The target is 8-oxo-dGTP diphosphatase from Mycobacteriales.

Target sequence: MVAAAIIVDGRLLLAQRTRPPELAGLWELPGGKAEAGESAEDALRRELREELGVEVSGGDRIGDDVPLPDGRVLRAYRVELVSGTPAALDHAELRWVDGRELGEIDLVGNDRGWVPDLRLHLNGRA

Starting minibinder sequence: QNVARPLAIFLAYLRNFLRNVATASPEQRERAIRRARGITEIHFLYLAVVYARENGLDGLLEAVREAYRARAERLLFEE

Predicted structure:
């Protein structure tokens, strides 16, 4: 499982989940499952094209691995927005947040541990 | 179980989906429609589970709960 941190002008892009209904309305870093043989960069490029309609590149790791109940691991990567304007093709809403807003927004539990790391990147301490 | 929040989010999703898919490429539009069908189905099943549970409809609950669980698991792993 891979997740993308897109940061532009000191703001992080978050996406509001639509599913499952128990998680509907919670906010997350957009991303998805890497396919067999697919690198993290290729998985994020494919997923963000599908979910946001944008092209992204790169990806330094942000924060710690998050173990998932099914035995998979969730990892976050900082990616660069290469082209396109993000559109909510799979999510209920998109939102650009600064570090203060990141601490207040209702994040999915899996992503909460990354908040200190994400704030460092939002403050330019990458 | 409160259905108000999931229902409000589904309606917001539908509004933004219709607006955004209109300007998407043909390939992106087709994929978005397939995902929309899955999202619609899981929200329908969720409402059915909540309704059956709240009304003590044990036969109905048994019938829809497994369908809901299978769909919810698939969507979680497919993003």
């Amino acid at each position: 499982m891979v997740a993308a941190a897109i940061i532009v002008d000191g703001r992080l892009l978050l996406a509001q989940r639509t599913r499952p209904p128990e998680l509907a309305g919670l906010w997350e870093l957009p991303g998805g499952k890497a396919e067999a043989g697919e690198s993290a960069e290729d998985a994020l490029r494919r997923e963000l094209r599908e979910e946001l309609g944008v092209e992204v590149s790169g990806g330094d790791r942000i924060g710690d691995d998050v173990p998932l109940p099914d035995g998979r691991v969730l990892r976050a990567y900082r990616v660069e927005l290469v082209s396109g304007t993000p559109a909510a093709l799979d999510h209920a809403e998109l939102r650009w947040v600064d570090g203060r807003e990141l601490g207040e927004i209702d994040l999915v539990g899996n992503d909460r541990g990354w908040v200190p790391d994400l704030r460092l990147h939002l403050n330019g301490r990458a | 179980q409160n259905v108000a929040r999931p229902l409000a989010i589904f309606l917001a999703y539908l509004r933004n989906f219709l607006r955004n898919v209109a300007t998407a490429s043909p390939e992106q539009r087709e994929r978005a429609i397939r995902r929309a069908r899955g999202i619609t189905e899981i929200h329908f099943l969720y409402l059915a589970v909540v309704y059956a549970r709240e009304n003590g409809l044990d036969g109905l609950l048994e019938a829809v709960r497994e369908a809901y669980r299978a769909r919810a698991e698939r969507l979680l792993f497919e993003e």

Every structure and every effect on binding described here comes from computation rather than laboratory measurement.

## Variant 1

Combining Y13R, N16Y and I39N gives a much poorer predicted binder than the starting design, which serves as the parent until a variant surpasses it. In the parent, binder Tyr13 and Ile39 both rest against target Thr18, and binder Asn16 hydrogen-bonds to the backbone of target Ala92. The variant has no reliable bound model, but placing polar side chains at both packing positions may disrupt their shared patch.

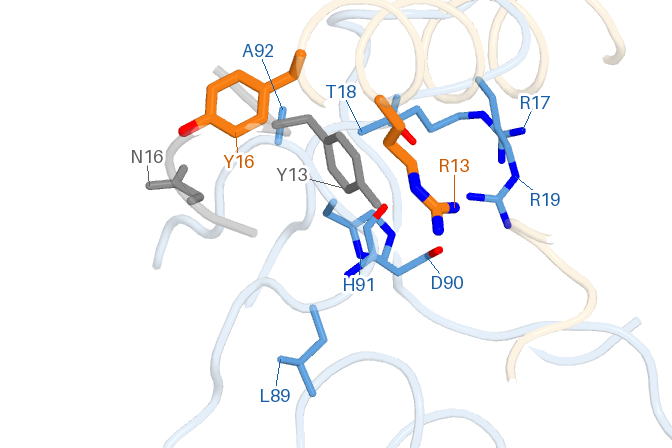
N16Y and Y13R overlaid on the parent's pose, with old side chains gray, new ones orange and target residues, including Thr18, Asp90 and Ala92, blue. Only one of the repeated predictions is pictured each time, with dashes for its possible hydrogen bonds; the description keeps to bonds found in a majority of the models.

## Variant 2

With R5Y and N16M, both in helix 1, the design is a far poorer predicted binder. Binder Arg5 forms a salt bridge with target Asp106 and a hydrogen bond to the backbone of target Ala24. Tyrosine lacks that charge, and methionine lacks the hydrogen-bonding amide of binder Asn16. Either loss could matter, although the new contacts cannot be assigned.

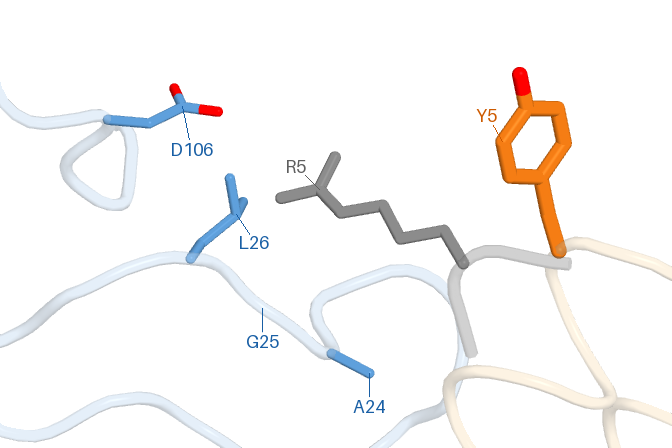
R5Y overlaid on the parent's pose, near target Ala24, Gly25 and Asp106.

## Variant 3

The changes R5L, I39L and L75E make a much poorer predicted binder. Leucine cannot keep the polar bonds of binder Arg5, and at position 39 it alters the branching beside target Thr18 and Arg19. Binder Leu75 also lies against target Arg19. Glutamate might in principle pair with that arginine, but no dependable pose emerges to support the idea.

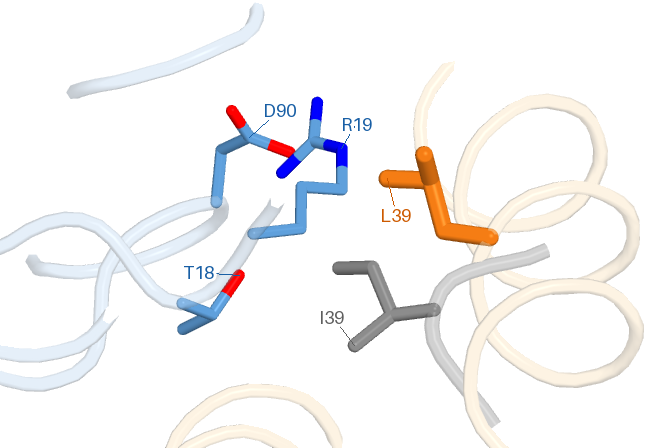
I39L beside target Thr18, Arg19 and Asp90.

## Variant 4

A far poorer predicted binder results from H43F and Y46R in helix 2. Both original residues contact target Pro21, and the histidine also hydrogen-bonds to the backbone of target Thr18. Phenylalanine cannot form that bond, while arginine removes an aromatic face suited to a proline ring. These explanations remain inferences because the variant's placement is uncertain.

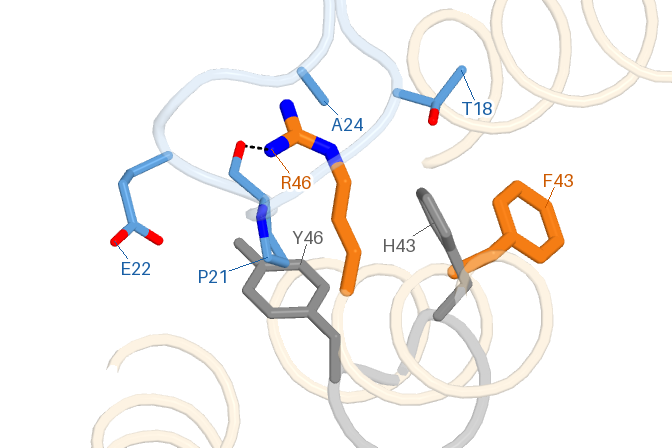
H43F and Y46R with target Thr18, Pro21 and Glu22.

## Variant 5

Together, Q28H, E78K and E79Q yield a much poorer predicted binder. Binder Gln28 hydrogen-bonds to the backbone of target Arg49, and binder Glu79 pairs with target Arg17, whereas binder Glu78 has no consistent partner. Histidine may miss the backbone bond, or the more positive tail may suit the target's arginines badly. Without a credible complex, the cause is unresolved.

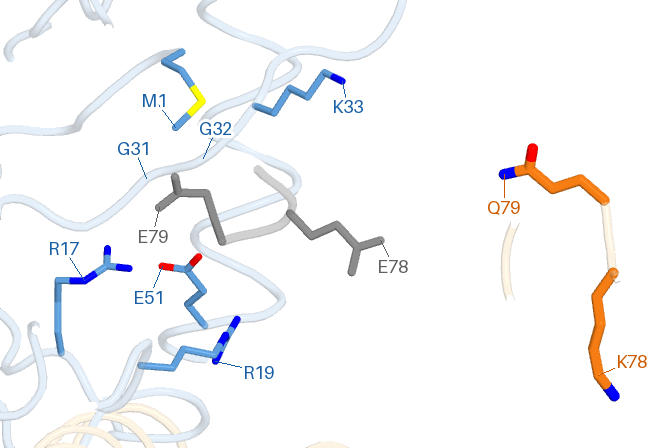
E78K and E79Q overlaid on the parent's pose, near target Met1, Arg17 and Arg19.

## Variant 6

Introducing I9T, L75Y and E79Q produces a much better predicted binder, which becomes the parent. Binder Thr9 keeps the packing on target Ala24 and Gly25 and adds a hydrogen bond to the latter's backbone. Binder Tyr75 extends the packing from target Arg19 to Pro20 and gains a backbone hydrogen bond with target Arg17.

Binder Gln79 only grazes target Met1, giving up the salt bridge to target Arg17 but removing a negative charge near target Glu28. Broader packing and reduced repulsion may both contribute, though variant 5 shows that E79Q does not guarantee a gain.

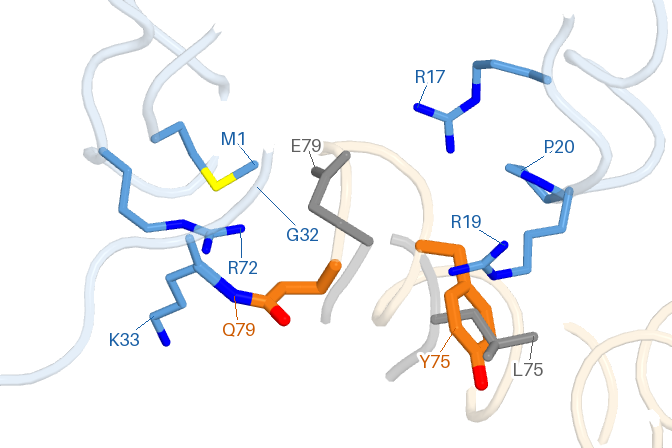
L75Y and E79Q with target Met1, Arg17, Arg19 and Pro20.

## Variant 7

Against this new parent, P6W with Y68H is a far poorer predicted binder. Binder Pro6 and Tyr68 both touch target Pro21, and the tyrosine also hydrogen-bonds to target Glu22. No bound arrangement is well supported, but tryptophan may crowd the site, and the shorter histidine may fail to reach the glutamate.

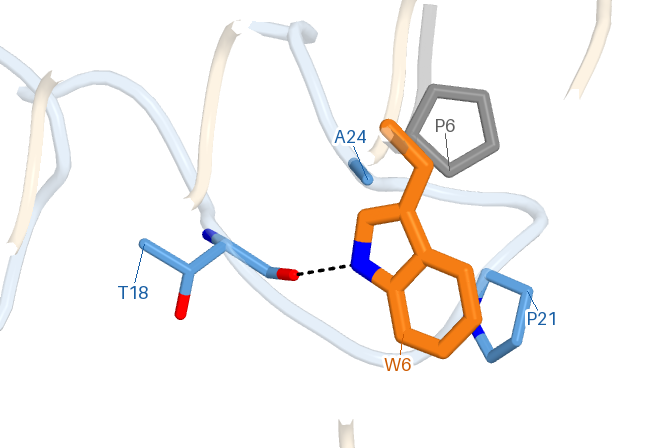
P6W near target Thr18, Pro21 and Ala24.

## Variant 8

Pairing R5M with F77L makes the design a much poorer predicted binder. In the current parent, binder Arg5 hydrogen-bonds to the backbone of target Glu22 and Ala24, while binder Phe77 covers target Leu68, Pro69 and Asp70. Methionine cannot donate those bonds and leucine offers less surface, which may explain why the variant cannot be reliably positioned.

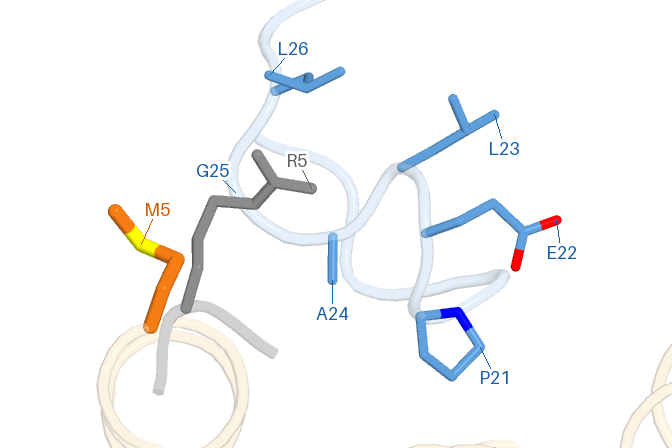
R5M alongside the target segment from Pro21 to Leu26.

## Variant 9

The variant carrying R35V, I42E and L76F is a better predicted binder, and all three changes are carried forward. Binder Val35 loses arginine's salt bridge to target Asp90, but the pose shifts and binder Arg31 takes up that partner, also engaging target Glu50. Binder Glu42 retains contact with target Pro21 and adds a salt bridge to target Arg19. Binder Phe76, like the leucine before it, lies on target Pro20. The gain may reflect the overall rearrangement as much as any one side chain.

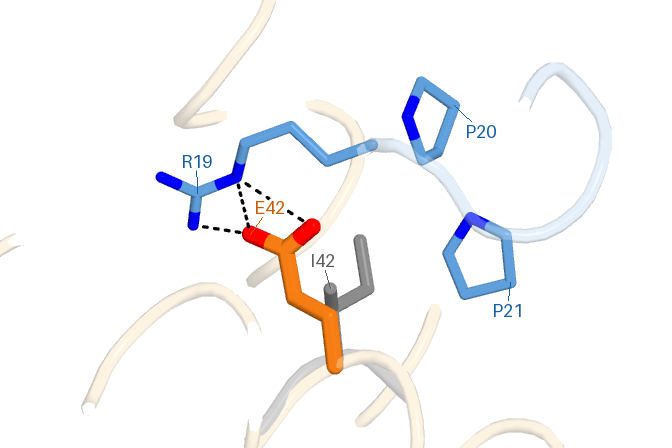
I42E beside target Arg19, Pro20 and Pro21.

## Variant 10

Restoring two starting residues through V35R and Q79E gives a poorer predicted binder. The parent's valine and glutamine make little or no contact, whereas binder Arg35 forms salt bridges with target Glu51 and Asp90, and binder Glu79 pairs with target Arg19. These added contacts do not explain the decline. Possibly the ion pairs fail to repay the cost of removing water from their charges.

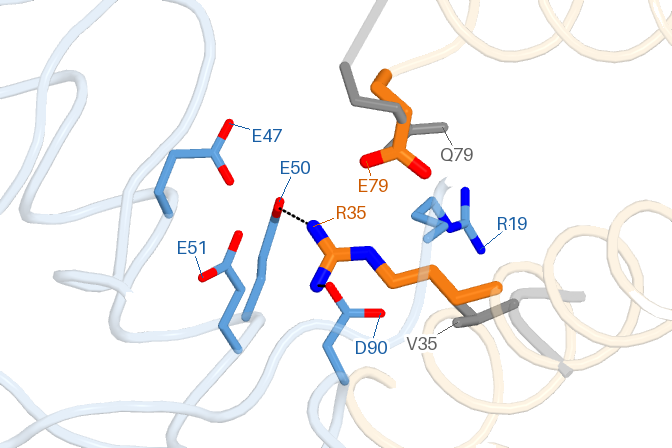
V35R and Q79E with target Arg19, Glu51 and Asp90.

## Variant 11

The changes T9I and E42I, which also restore starting residues, give a better predicted binder that replaces the parent. Binder Ile9 loses threonine's hydrogen bond but still covers target Ala24 and Gly25. Binder Ile42 drops the salt bridge to target Arg19 and stays on target Pro21. Meanwhile, binder Tyr75 gains hydrogen bonds with target Arg17 and Arg19. Nonpolar packing appears sufficient at the two changed sites, suggesting that variants 6 and 9 may have owed their gains to their other changes.

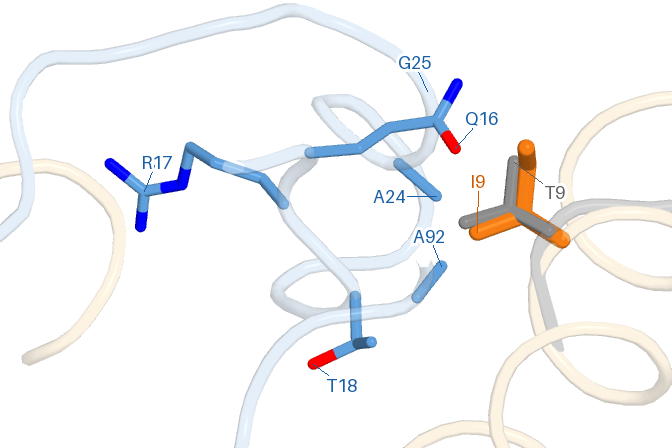
T9I near target Thr18, Ala24 and Gly25.

## Variant 12

With N20V and A72R, the design becomes a far poorer predicted binder. Binder Asn20 touches target Ala87 and hydrogen-bonds to the backbone of target Ala88, whereas valine only packs against target Leu89. Binder Arg72 turns a marginal contact with target Pro20 into fuller packing and a salt bridge with target Glu22, but binder Phe76 loses contact with that glutamate. The missing backbone bond, disturbance of the binder's C-terminal end, or both may outweigh the new ion pair.

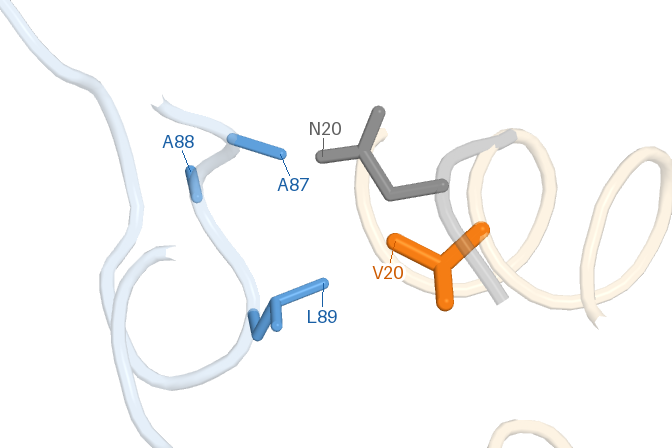
N20V beside target Ala87, Ala88 and Leu89.

## Variant 13

A poorer predicted binder follows from Y13F, Y75M and Q79Y. Binder Phe13 preserves tyrosine's packing partners. Binder Met75 still lies against target Arg19 but no longer hydrogen-bonds to it. In this parent, binder Gln79 is well engaged, hydrogen-bonding to target Asp111 and the backbone of target Leu29, and tyrosine keeps only the first bond. Since much of the packing survives, the lost polar contacts are a plausible cause.

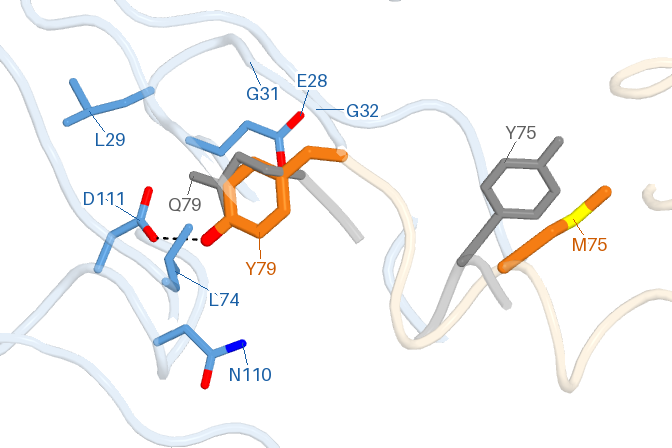
Q79Y and Y75M with target Glu28, Leu29 and Asp111.

## Variant 14

The combination of I39Y, H43F and Q79E is a much poorer predicted binder. Binder Tyr39 keeps isoleucine's contacts with target Thr18 and Arg19, but binder Phe43 loses histidine's hold on target Thr18 and Pro21. Binder Glu79 exchanges glutamine's hydrogen bonds for a salt bridge with target Arg17, close to the like charge of target Glu28. H43F and Q79E each recur from an earlier unfavorable variant, making both suspect without isolating either.

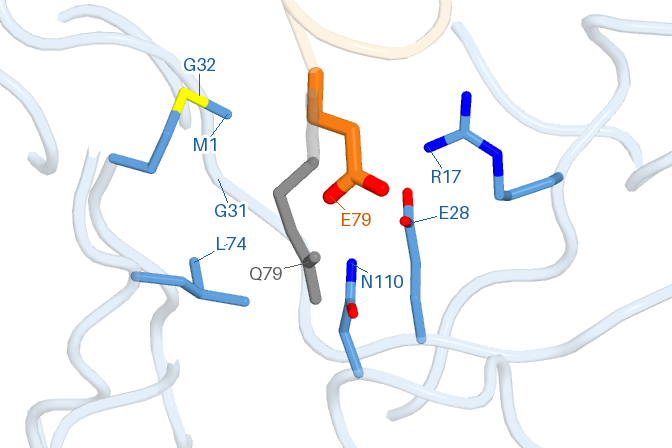
Q79E near target Arg17, Glu28 and Gly31.

## Variant 15

Applying Y13Q, Q28Y and Y75F leaves a far poorer predicted binder. The changes remove the ring that rests on target Thr18, Asp90 and Ala92, the amide directed at the backbone of target Arg49, and the hydroxyl that probably bonds to target Arg19. Any of these losses could contribute, but the modelled complex is too uncertain to distinguish them.

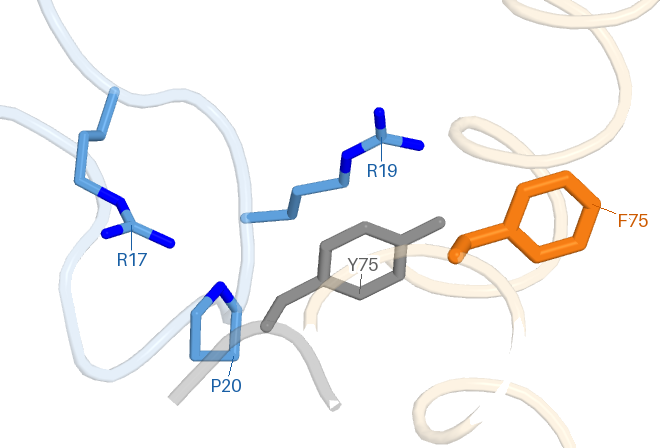
Y75F overlaid on the parent's pose, with target Arg17, Arg19 and Pro20.

## Variant 16

The design bearing N16R and F76M is a poorer predicted binder. Binder Arg16 retains the hydrogen bond to the backbone of target Ala92, although binder Tyr13 loses contact with that alanine. Binder Met76 stays on target Pro20 while trading target Glu22 for Leu23. The contacts offer no clear explanation, though both replacements are more flexible and may cost more to hold in place.

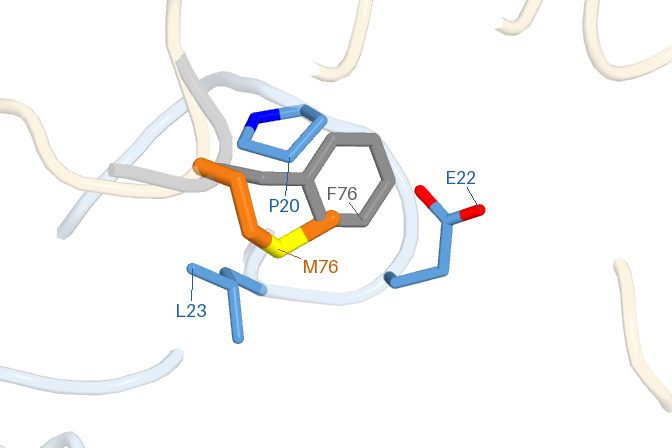
F76M beside target Pro20, Glu22 and Leu23.

## Variant 17

Making I9M, Y13F and F77I together results in a much poorer predicted binder, with no trustworthy pose. Binder Ile9 ordinarily covers target Ala24 and Gly25, and binder Phe77 covers target Pro69 and Asp70. Because Y13F preserves its packing in variant 13, the altered shapes at positions 9 and 77 may matter more, even though both remain hydrophobic.

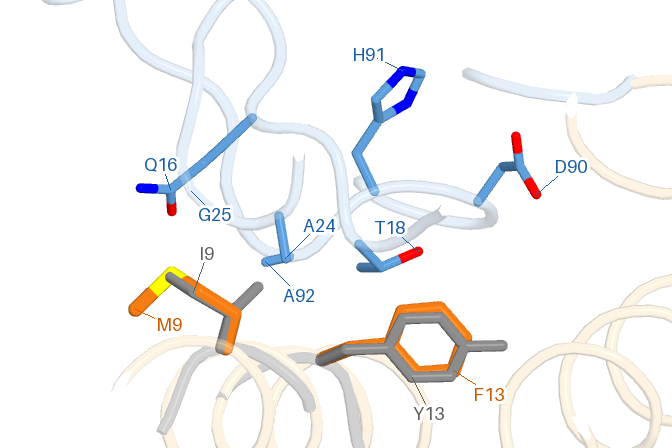
I9M and Y13F with target Thr18, Ala24, Gly25 and Ala92.

## Variant 18

The changes A12E, V35A and Y75W amount to a far poorer predicted binder. Binder Ala12 only brushes target Ala92, and binder Val35 makes similarly light contact with target Arg19 and Asp90. Glutamate may add an unwelcome charge, alanine may leave a gap, and tryptophan may not reproduce tyrosine's hydrogen bond to target Arg19. The variant's placement is too doubtful to confirm any of these.

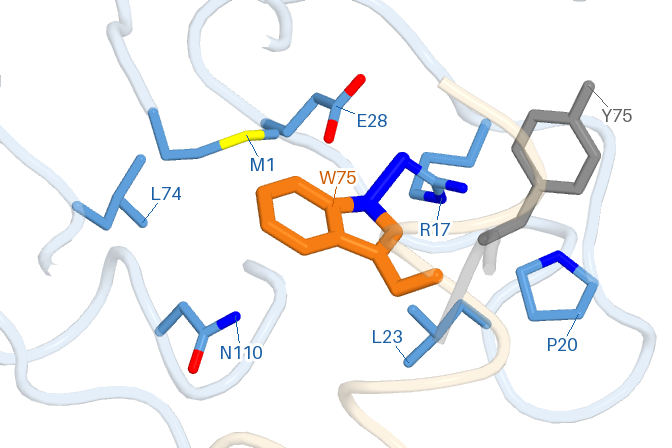
Y75W near target Arg17, Pro20 and Leu23.

## The preferred design and its interface

Variant 11 is the best design overall and a much better predicted binder than the start, from which it differs by R35V, L75Y, L76F and E79Q. Its interface is modelled with confidence.

Final sequence: QNVARPLAIFLAYLRNFLRNVATASPEQRERAIRVARGITEIHFLYLAVVYARENGLDGLLEAVREAYRARAERYFFEQ

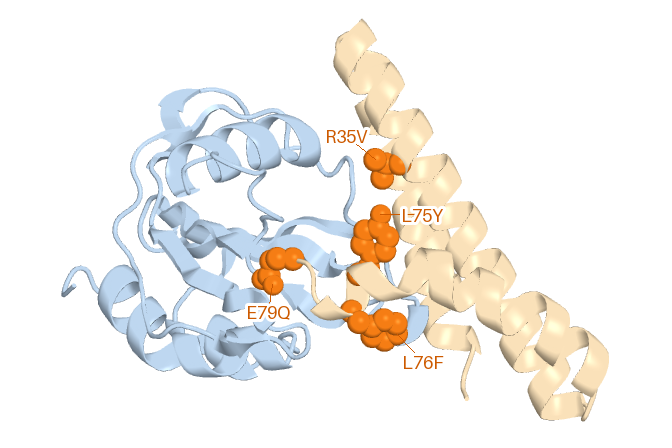
The final complex, with the target pale blue, the binder pale orange and side chains that differ from the start as orange spheres.

The predictions favor a binder that surrounds the target segment from Thr18 to Gly25 with well-fitted nonpolar and aromatic side chains. Binder Pro6, Ile42, His43, Tyr46 and Tyr68 gather around target Pro21, while binder Ile9, Tyr13, Ile39, Tyr75 and Phe76 cover its neighbors. Binder Phe77 extends the packing to target Pro69 and Asp70.

The favored polar contacts often involve the target's backbone, which is reached by amides at binder positions 16, 20, 28 and 79 and by histidine at 43. Tyrosine at 75 combines packing with a hydrogen bond to target Arg19. Binder Arg5 pairs with target Asp106, binder Arg31 with target Glu50 and Asp90, and binder Glu78 with target Arg72.

Because every variant combines changes, preferences at single positions remain inferences. Within that limit, the predictions favor valine at binder position 35 and neutral glutamine at 79, near target Glu28. They argue against removing the side chains that bond to the target's backbone, treating hydrophobic residues as interchangeable, or adding salt bridges at the expense of existing packing and hydrogen bonds.